# Shaping a minibinder against the ThsB TIR-like domain

The target was a TIR-like domain protein from Pseudomonadota, annotated as ThsB of the Thoeris antiphage defense system. The site spanned several helices and neighboring loops, mixing aromatic side chains with charged ones.

Target sequence: MASIFGAIPAQTAKRRVFFSFHYQNDIWKVNQVRNSWRYNHENTRVSEGFFDGSIWESSRRTGPESLKNLIREGIKNTSVTCVLVGTATYERRWVRFELARSVVKGNGLLAVKINLMGNQQGYVSQEGPNPLDYMGVYNAGGAIRLAEIKAGKWVRYEDYTQAVELPATWIKPHDNNVIRLSRYAGSYCYKTQNGGANFSSWVRQAASDVGR

Starting binder, 93 residues: MPDHEYRIDPPDSDSDSSSPSYKDDEDELDDLLRMLFFAIDRLADLRDSDSDSDSDSDDDRRDRRRRRRRLRRLIKKLFKRLLRLLRRMRRRR

The two are predicted to dock like this:
Amino acid sequence: MASIFGAIPAQTAKRRVFFSFHYQNDIWKVNQVRNSWRYNHENTRVSEGFFDGSIWESSRRTGPESLKNLIREGIKNTSVTCVLVGTATYERRWVRFELARSVVKGNGLLAVKINLMGNQQGYVSQEGPNPLDYMGVYNAGGAIRLAEIKAGKWVRYEDYTQAVELPATWIKPHDNNVIRLSRYAGSYCYKTQNGGANFSSWVRQAASDVGR
Amino acid sequence: MPDHEYRIDPPDSDSDSSSPSYKDDEDELDDLLRMLFFAIDRLADLRDSDSDSDSDSDDDRRDRRRRRRRLRRLIKKLFKRLLRLLRRMRRRR
């Protein structure tokens, strides 16, 4: 366990995790996962790049731009993004934006299904698609850009249109080939794969997949 | 990874028109809940940091207090927006 001479440094690097999820549907289950991670394992801060006055002034102008700013700041000091997958999580605009910004930031990616966790009343929900299957990257004339599935078709991602740089460890798309983000991430079920014990190792793997 | 070649034709005109505005009350509600969640969660992190930390420098403590005050003001404003939205939604059913 610890070294014999009481040197108990963080033998694993502590990770800050950004959680992406469907707020109205899944917040109770999400709080169970986040609180278990925060309380038991390591650095509990969501981000040190938190809101300041300048972000607040921006948020007064429009809802979408305000939320984009808040999401960017929430991801800023994290190294792993975990999408917590409920029934309809994959279709939420802001889940997709959180994943997009995570790619731009270079975070490790991780999907964890939470539908088999009971809610407040003990009820589970229907499994939903992995949001990472609905986002992808493609090559447009030598530049890598984000794409998403809308109405059954891949289209250019409209909420972030700039070229992105992918982690060096990721296979890069060829011309007009779309690689789904799920290709770069593990996917797990919190209930059936013992998330209470294994979540930290899933986070560790996701960080390692992008170079830490 | 032999995902198939998909043609992606970026729509160059429509993306601009949808960015800056809300579509309906349900989208605005989800946005406000998300903003509130981020702000409240961040405030809790800053409070935990203060209570557990002998963080040492007076500058660091003053910075955290300023950040907490800004976050509280933000949360109050978001709550007012949420209340107005909920009243509007109730009137429409």
């Amino acid at each position: 366990m610890a070294s014999i001479f009481g040197a108990i440094p963080a033998q694993t690097a502590k990770r800050r995790v950004f959680f992406s999820f469907h707020y109205q549907n899944d917040i109770w289950k999400v709080n169970q996962v986040r609180n278990s991670w925060r309380y038991n394992h390591e650095n509990t801060r969501v981000s040190e790049g938190f809101f300041d006055g300048s972000i607040w002034e921006s948020s007064r102008r429009t809802g979408p731009e305000s939320l984009k700013n808040l999401i960017r700041e929430g991801i800023k000091n994290t190294s792993v993004t975990c999408v917590l997958v409920g029934t309809a999580t994959y279709e939420r605009r802001w889940v997709r934006f959180e994943l997009a910004r995570s790619v731009v930031k270079g975070n490790g990616l991780l999907a964890v299904k939470i539908n088999l966790m009971g809610n407040q009343q003990g009820y589970v929900s229907q499994e939903g698609p992995n949001p990472l299957d609905y986002m992808g990257v493609y090559n447009a004339g030598g530049a890598i850009r984000l794409a998403e599935i809308k109405a059954g078709k891949w289209v250019r991602y409209e909420d972030y249109t700039q070229a992105v740089e992918l982690p060096a460890t990721w296979i890069k798309p060829h011309d007009n080939n779309v690689i789904r983000l799920s290709r770069y991430a593990g996917s797990y079920c919190y209930k059936t794969q013992n998330g209470g014990a294994n979540f930290s190792s899933w986070v560790r793997q996701a960080a390692s997949d992008v170079g830490r | 990874m032999p995902d198939h070649e998909y043609r992606i034709d970026p729509p160059d005109s429509d993306s601009d028109s949808s960015s800056p505005s809300y579509k309906d009350d349900e989208d605005e509600l989800d946005d406000l809940l998300r903003m509130l969640f981020f702000a409240i969660d961040r405030l809790a992190d800053l409070r935990d940091s203060d209570s557990d930390s002998d963080s040492d420098s007076d500058d660091d403590r003053r910075d955290r207090r300023r950040r907490r005050r800004r976050l509280r003001r933000l949360i109050k404003k978001l709550f007012k927006r949420l209340l107005r939205l909920l009243r509007r939604m109730r009137r429409r059913r």

All structures and binding effects here were computational predictions, with no experimental measurements behind them. The starting binder had no reliable pose on the target. Each step mutated the incumbent, the best binder so far, and was compared with it.

## The leading loop and first helix

Ser15→Asn was flagged as probably neutral for affinity. Neither version of this binder loop residue gave a trustworthy pose, so the start remained the incumbent.

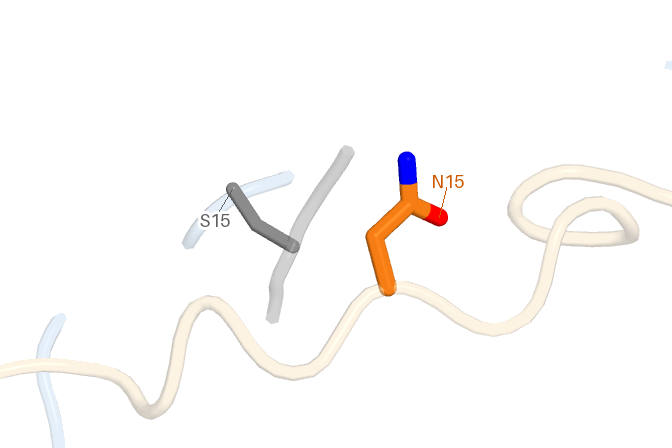
Ser15→Asn, with the old binder overlaid on the new pose, the old side chain gray and the new orange; target residues, blue in close-ups, are too distant to draw. Only one of the repeated predictions is pictured each time, with dashes for its possible hydrogen bonds; the text follows the consensus of the predictions, so the two can differ.

Asp41→Gln probably made the binder hold more tightly, and it was carried forward. A credible pose appeared, with Gln41 in the first helix grazing target Arg34, Arg38 and Glu48. Removing a negative charge near that glutamate may have helped, though such faint contacts explained little.

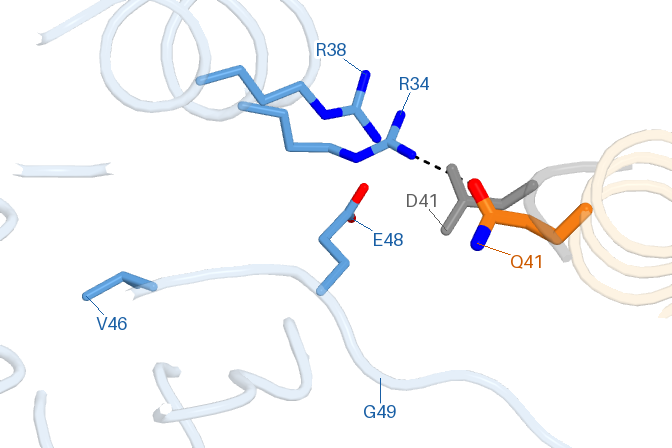
Asp41→Gln with target Arg34, Arg38 and Glu48.

The takeaway for Leu33→Phe + Arg42→Asn was weaker predicted binding, and the pair was dropped. In the first helix, Leu33 had rested on target Tyr23 and Gln24, while Arg42 had hydrogen-bonded to the target's Phe51 backbone and formed a salt bridge with its Glu57. The pose became unreliable, perhaps from a bulkier ring, the lost charge and reach, or both.

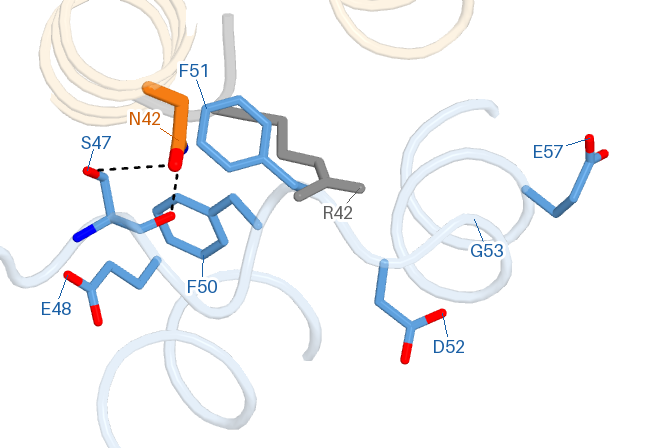
Arg42→Asn with target Phe51 and Glu57.

When Pro10→Phe was modeled, the complex was about as stable as before. The loop proline had skimmed target Val155, whereas the phenylalanine lay against target Tyr138 and Arg156. The added packing brought no clear benefit, and the incumbent stayed.

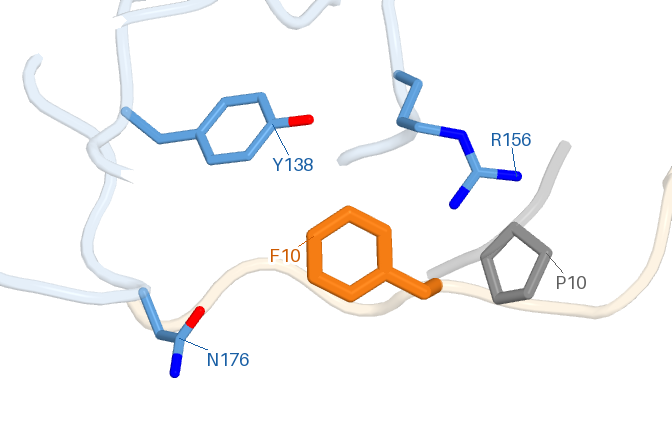
Pro10→Phe with target Tyr138 and Arg156.

Asp27→Glu drew a flag for little predicted change and was not kept. The longer acid in the first helix only brushed target Arg92, giving up a salt bridge. Binder Asp30 gained a hydrogen bond to the target's Gln24 backbone, so gains and losses may have balanced.

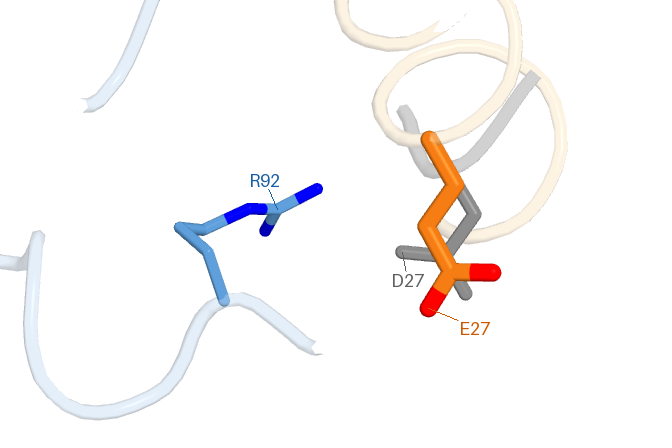
Asp27→Glu with target Arg92.

## Along the helical faces

Phe37→Met + Arg70→His + Arg81→Leu probably loosened binding and was discarded. Phe37 had nestled among target Phe21, Tyr23, Ile27 and Arg34. In the second helix, Arg70 had grazed target Glu57 and Arg81 had hydrogen-bonded to target Thr62. Methionine lacks a flat ring and leucine cannot donate side-chain hydrogen bonds, but no single mutation could be blamed for the loss of a dependable pose.

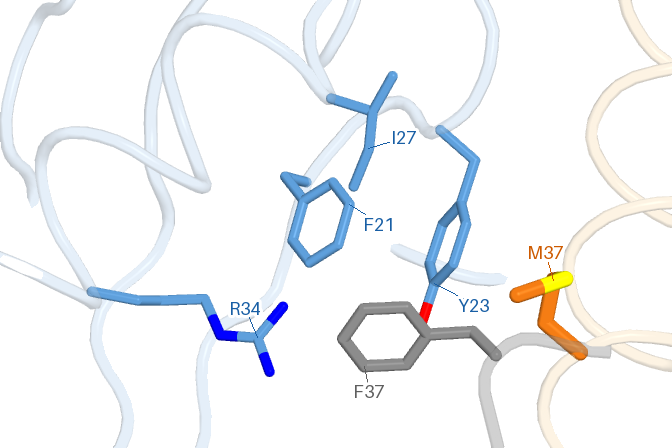
Phe37→Met with target Phe21, Tyr23, Ile27 and Arg34.

For Glu26→Leu + Asp27→Gly + Arg81→Lys, the prediction was that binding deteriorated, so the incumbent stood. Glu26 had hardly touched target Gln24, but Asp27 had paired with target Arg92 and Arg81 with target Thr62. No convincing pose remained. Glycine removes the charge and can weaken a helix, while lysine offers fewer hydrogen-bonding options than arginine; either might have contributed.

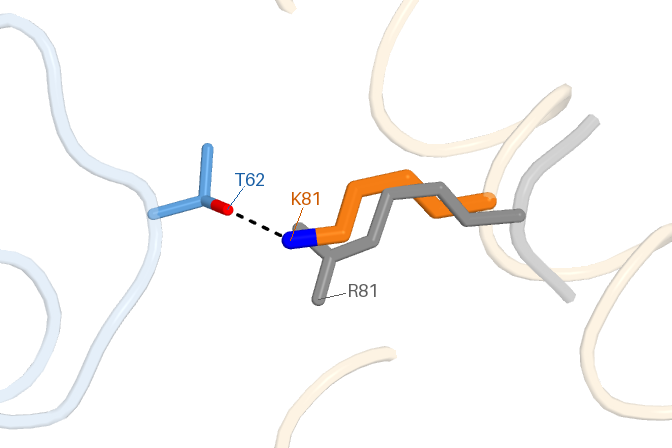
Arg81→Lys with target Thr62.

Modeling Asp16→Glu + Leu29→Asn destabilized the complex, and the pair was rejected. Loop residue Asp16 had only skirted target Lys150, while Leu29 in the first helix had leaned on target Gln24. The pose turned uncertain, possibly because asparagine offers less nonpolar surface and suits a helix poorly.

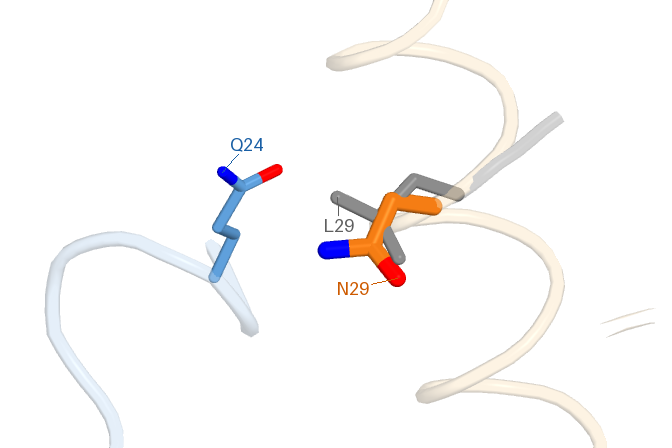
Leu29→Asn with target Gln24.

Asp31→Ala + Lys77→Arg was flagged for a large predicted affinity gain and became the incumbent. Asp31 had sat against target Leu67 and Trp94, hydrogen-bonding to the latter; alanine kept only the tryptophan packing. Arg77 retained the lysine's bond to the target's Arg60 backbone and packed on that residue instead of Thr62. Binder Glu26 and Asp27 newly engaged target Arg92 and Arg93, respectively. Taking a charge out of greasy surroundings was a plausible cause, though neither mutation was tested alone.

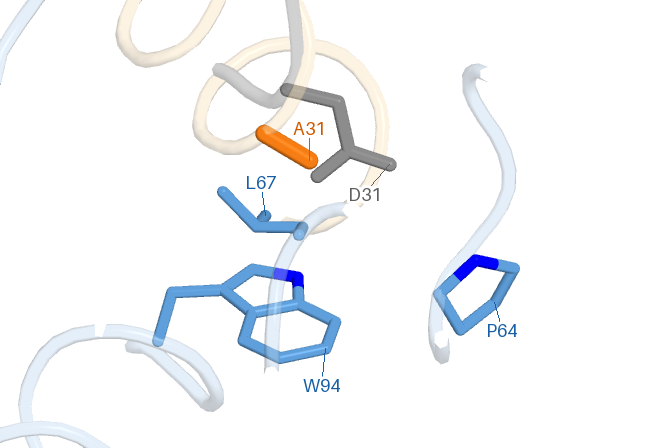
Asp31→Ala with target Pro64, Leu67 and Trp94.

Asp48→Glu probably left binding just as tight and was not adopted. Neither acid at this first-helix position made lasting contact with the target.

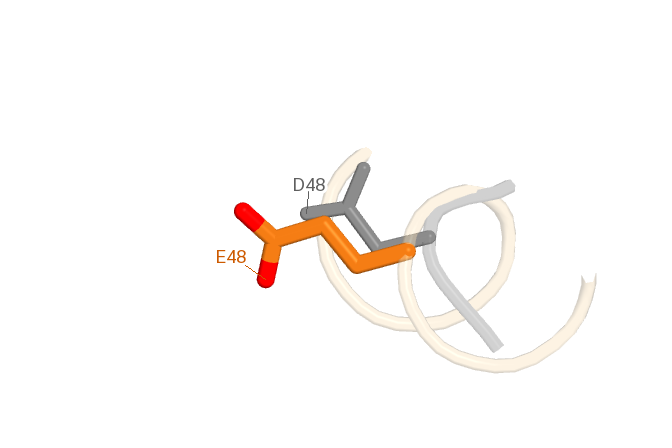
Asp48→Glu, with no target residue near enough to draw.

The verdict on Asp3→Ser + Pro11→Asp + Phe37→Tyr was that predicted binding held steady, leaving the incumbent in place. In the loop, position 3 lost its contacts with target Ile179 and Arg183, and position 11 lost those with target Arg156 and Glu158. Tyr37 preserved the ring's packing on target Tyr23 and Ile27 and added a hydrogen bond to target Arg34. Binder Tyr6 and Asp12 also found new partners, perhaps offsetting the losses.

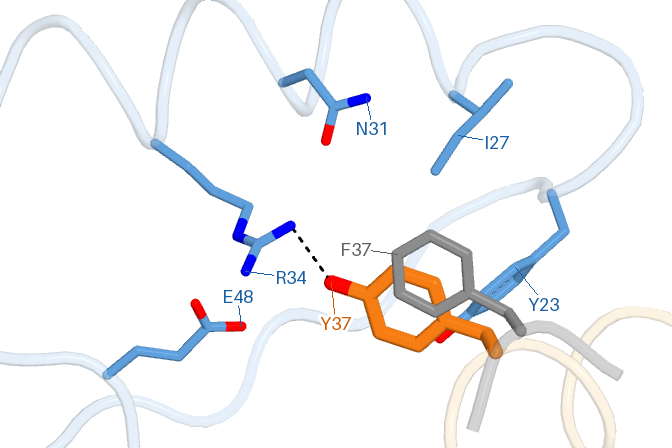
Phe37→Tyr with target Tyr23, Ile27 and Arg34.

## The loop-helix junction and the hydrophobic patch

When Ser18→Ile + Glu28→Tyr + Asp30→Glu was modeled, the complex was stabilized, and all three were carried forward. Positions 18 and 28, previously without steady contacts, now lightly touched the target: Ile18 at Glu65 and Lys68, Tyr28 at Thr62. Glu30 kept the aspartate's bond to the target's Tyr23 backbone, left its Arg92, and added bonds to its His22 and Gln24 backbone. The pose shifted too, bringing binder Ser21 onto target Arg93 and binder Tyr22 onto target Thr62. Glutamate's reach may have helped, but the credit belonged to the set.

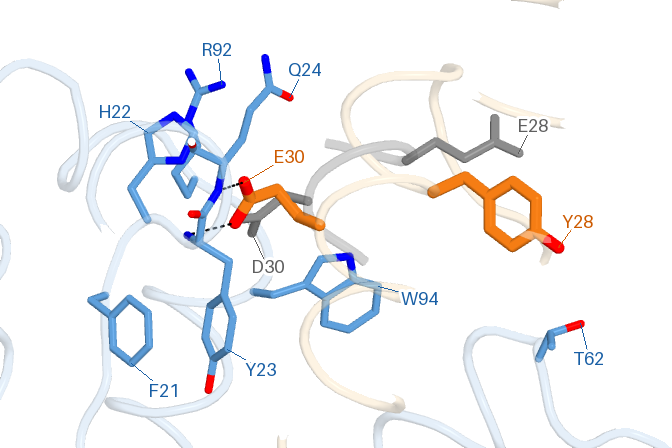
Asp30→Glu + Glu28→Tyr with target His22, Tyr23, Gln24 and Thr62.

Ser21→Gln was flagged as making little difference to predicted affinity and was set aside. The loop serine's backbone bond to target Arg93 gave way to glancing contacts with target Pro64 and Arg93, and binder Lys23 lost its salt bridge to target Glu158. New packing of binder Leu71 on target Glu57 may have compensated.

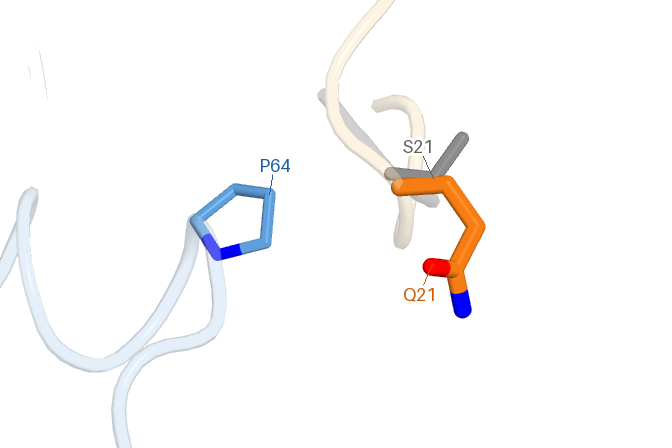
Ser21→Gln with target Pro64.

Phe38→Gly + Leu74→His + Arg77→Lys probably left the binder holding about as tightly, and the incumbent stayed. Phe38 had packed against target Phe18, Phe51, Leu70 and Ile71; glycine scarcely reached target Phe51 and Trp56. Position 74 moved from target Trp56 to Ser59, and Lys77 approached the like-charged target Arg60, where Arg77 by now had no steady contact. The contacts did not explain why losing so much packing cost so little.

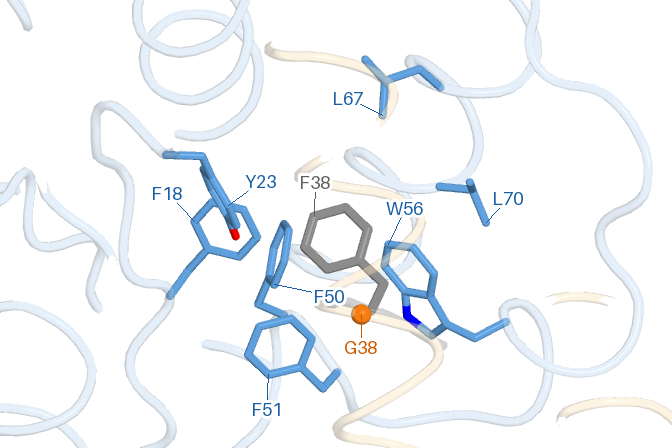
Phe38→Gly with target Phe18, Phe51, Trp56 and Leu70.

The takeaway for Tyr22→Phe + Phe38→Leu was a large drop in predicted binding, and the pair was rejected. Without its hydroxyl, loop residue 22 lost hydrogen bonds to the target's Thr62 and Gly63 backbone, though it still packed on target Gly63, Pro64 and Trp94. Leu38 kept only target Phe51 and Leu70. Binder Ser21, Lys23 and Asp27 lost polar contacts too. Since glycine at 38 had been tolerated, albeit alongside other mutations, the hydroxyl was the likelier cause.

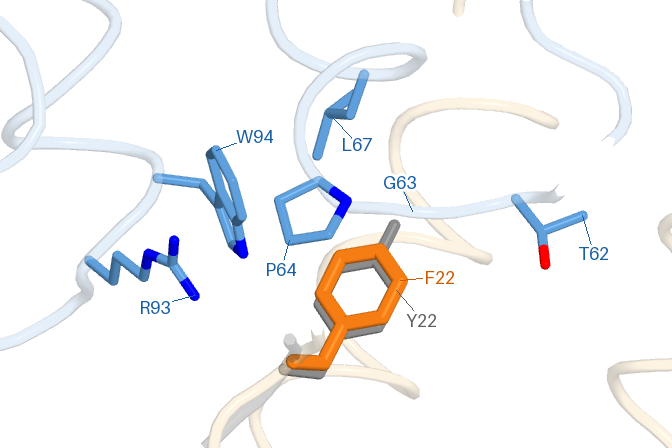
Tyr22→Phe with target Thr62, Gly63, Pro64 and Trp94.

## The assembled interface

The best design carried Ser18→Ile + Glu28→Tyr + Asp30→Glu + Asp31→Ala + Asp41→Gln + Lys77→Arg. It had a confidently modeled interface and far better predicted binding than the start.

Final binder: MPDHEYRIDPPDSDSDSISPSYKDDEDYLEALLRMLFFAIQRLADLRDSDSDSDSDSDDDRRDRRRRRRRLRRLIKRLFKRLLRLLRRMRRRR

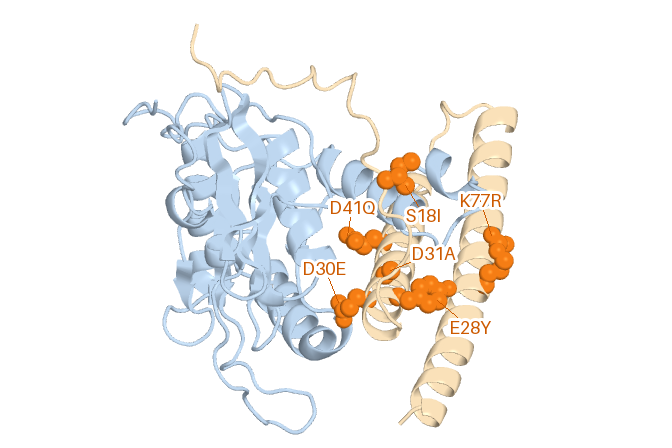
The final complex, with the target pale blue, the binder pale orange and side chains differing from the start as orange spheres.

## What this target wants

The predictions favored a binder with tyrosine at 22, bonding to the target's Thr62 and Gly63 backbone, and glutamate at 30, reaching the target's His22 to Gln24 stretch. Small, uncharged residue 31 beside target Trp94 and neutral Gln41 also featured in improvements, though only Gln41 was tested alone.

Binder Leu29, Leu33 and an aromatic ring at 37 covered the target surface around Tyr23 and Gln24. Binder Asp27 paired with target Arg93, and the never-mutated binder Arg34 with target Glu98. Binder Arg42 and Arg81 supplied hydrogen bonds to target Phe51 and Thr62. Binder Phe38 and Leu74 added hydrophobic packing but appeared replaceable.

The models argued against removing the binder's Tyr22 hydroxyl, replacing Arg42 or Arg81, or trying Gly27, Asn29, Phe33 or Met37, although each warning came from combined mutations. Changes near the binder's N-terminus or at its noncontacting position 48 offered little predicted gain.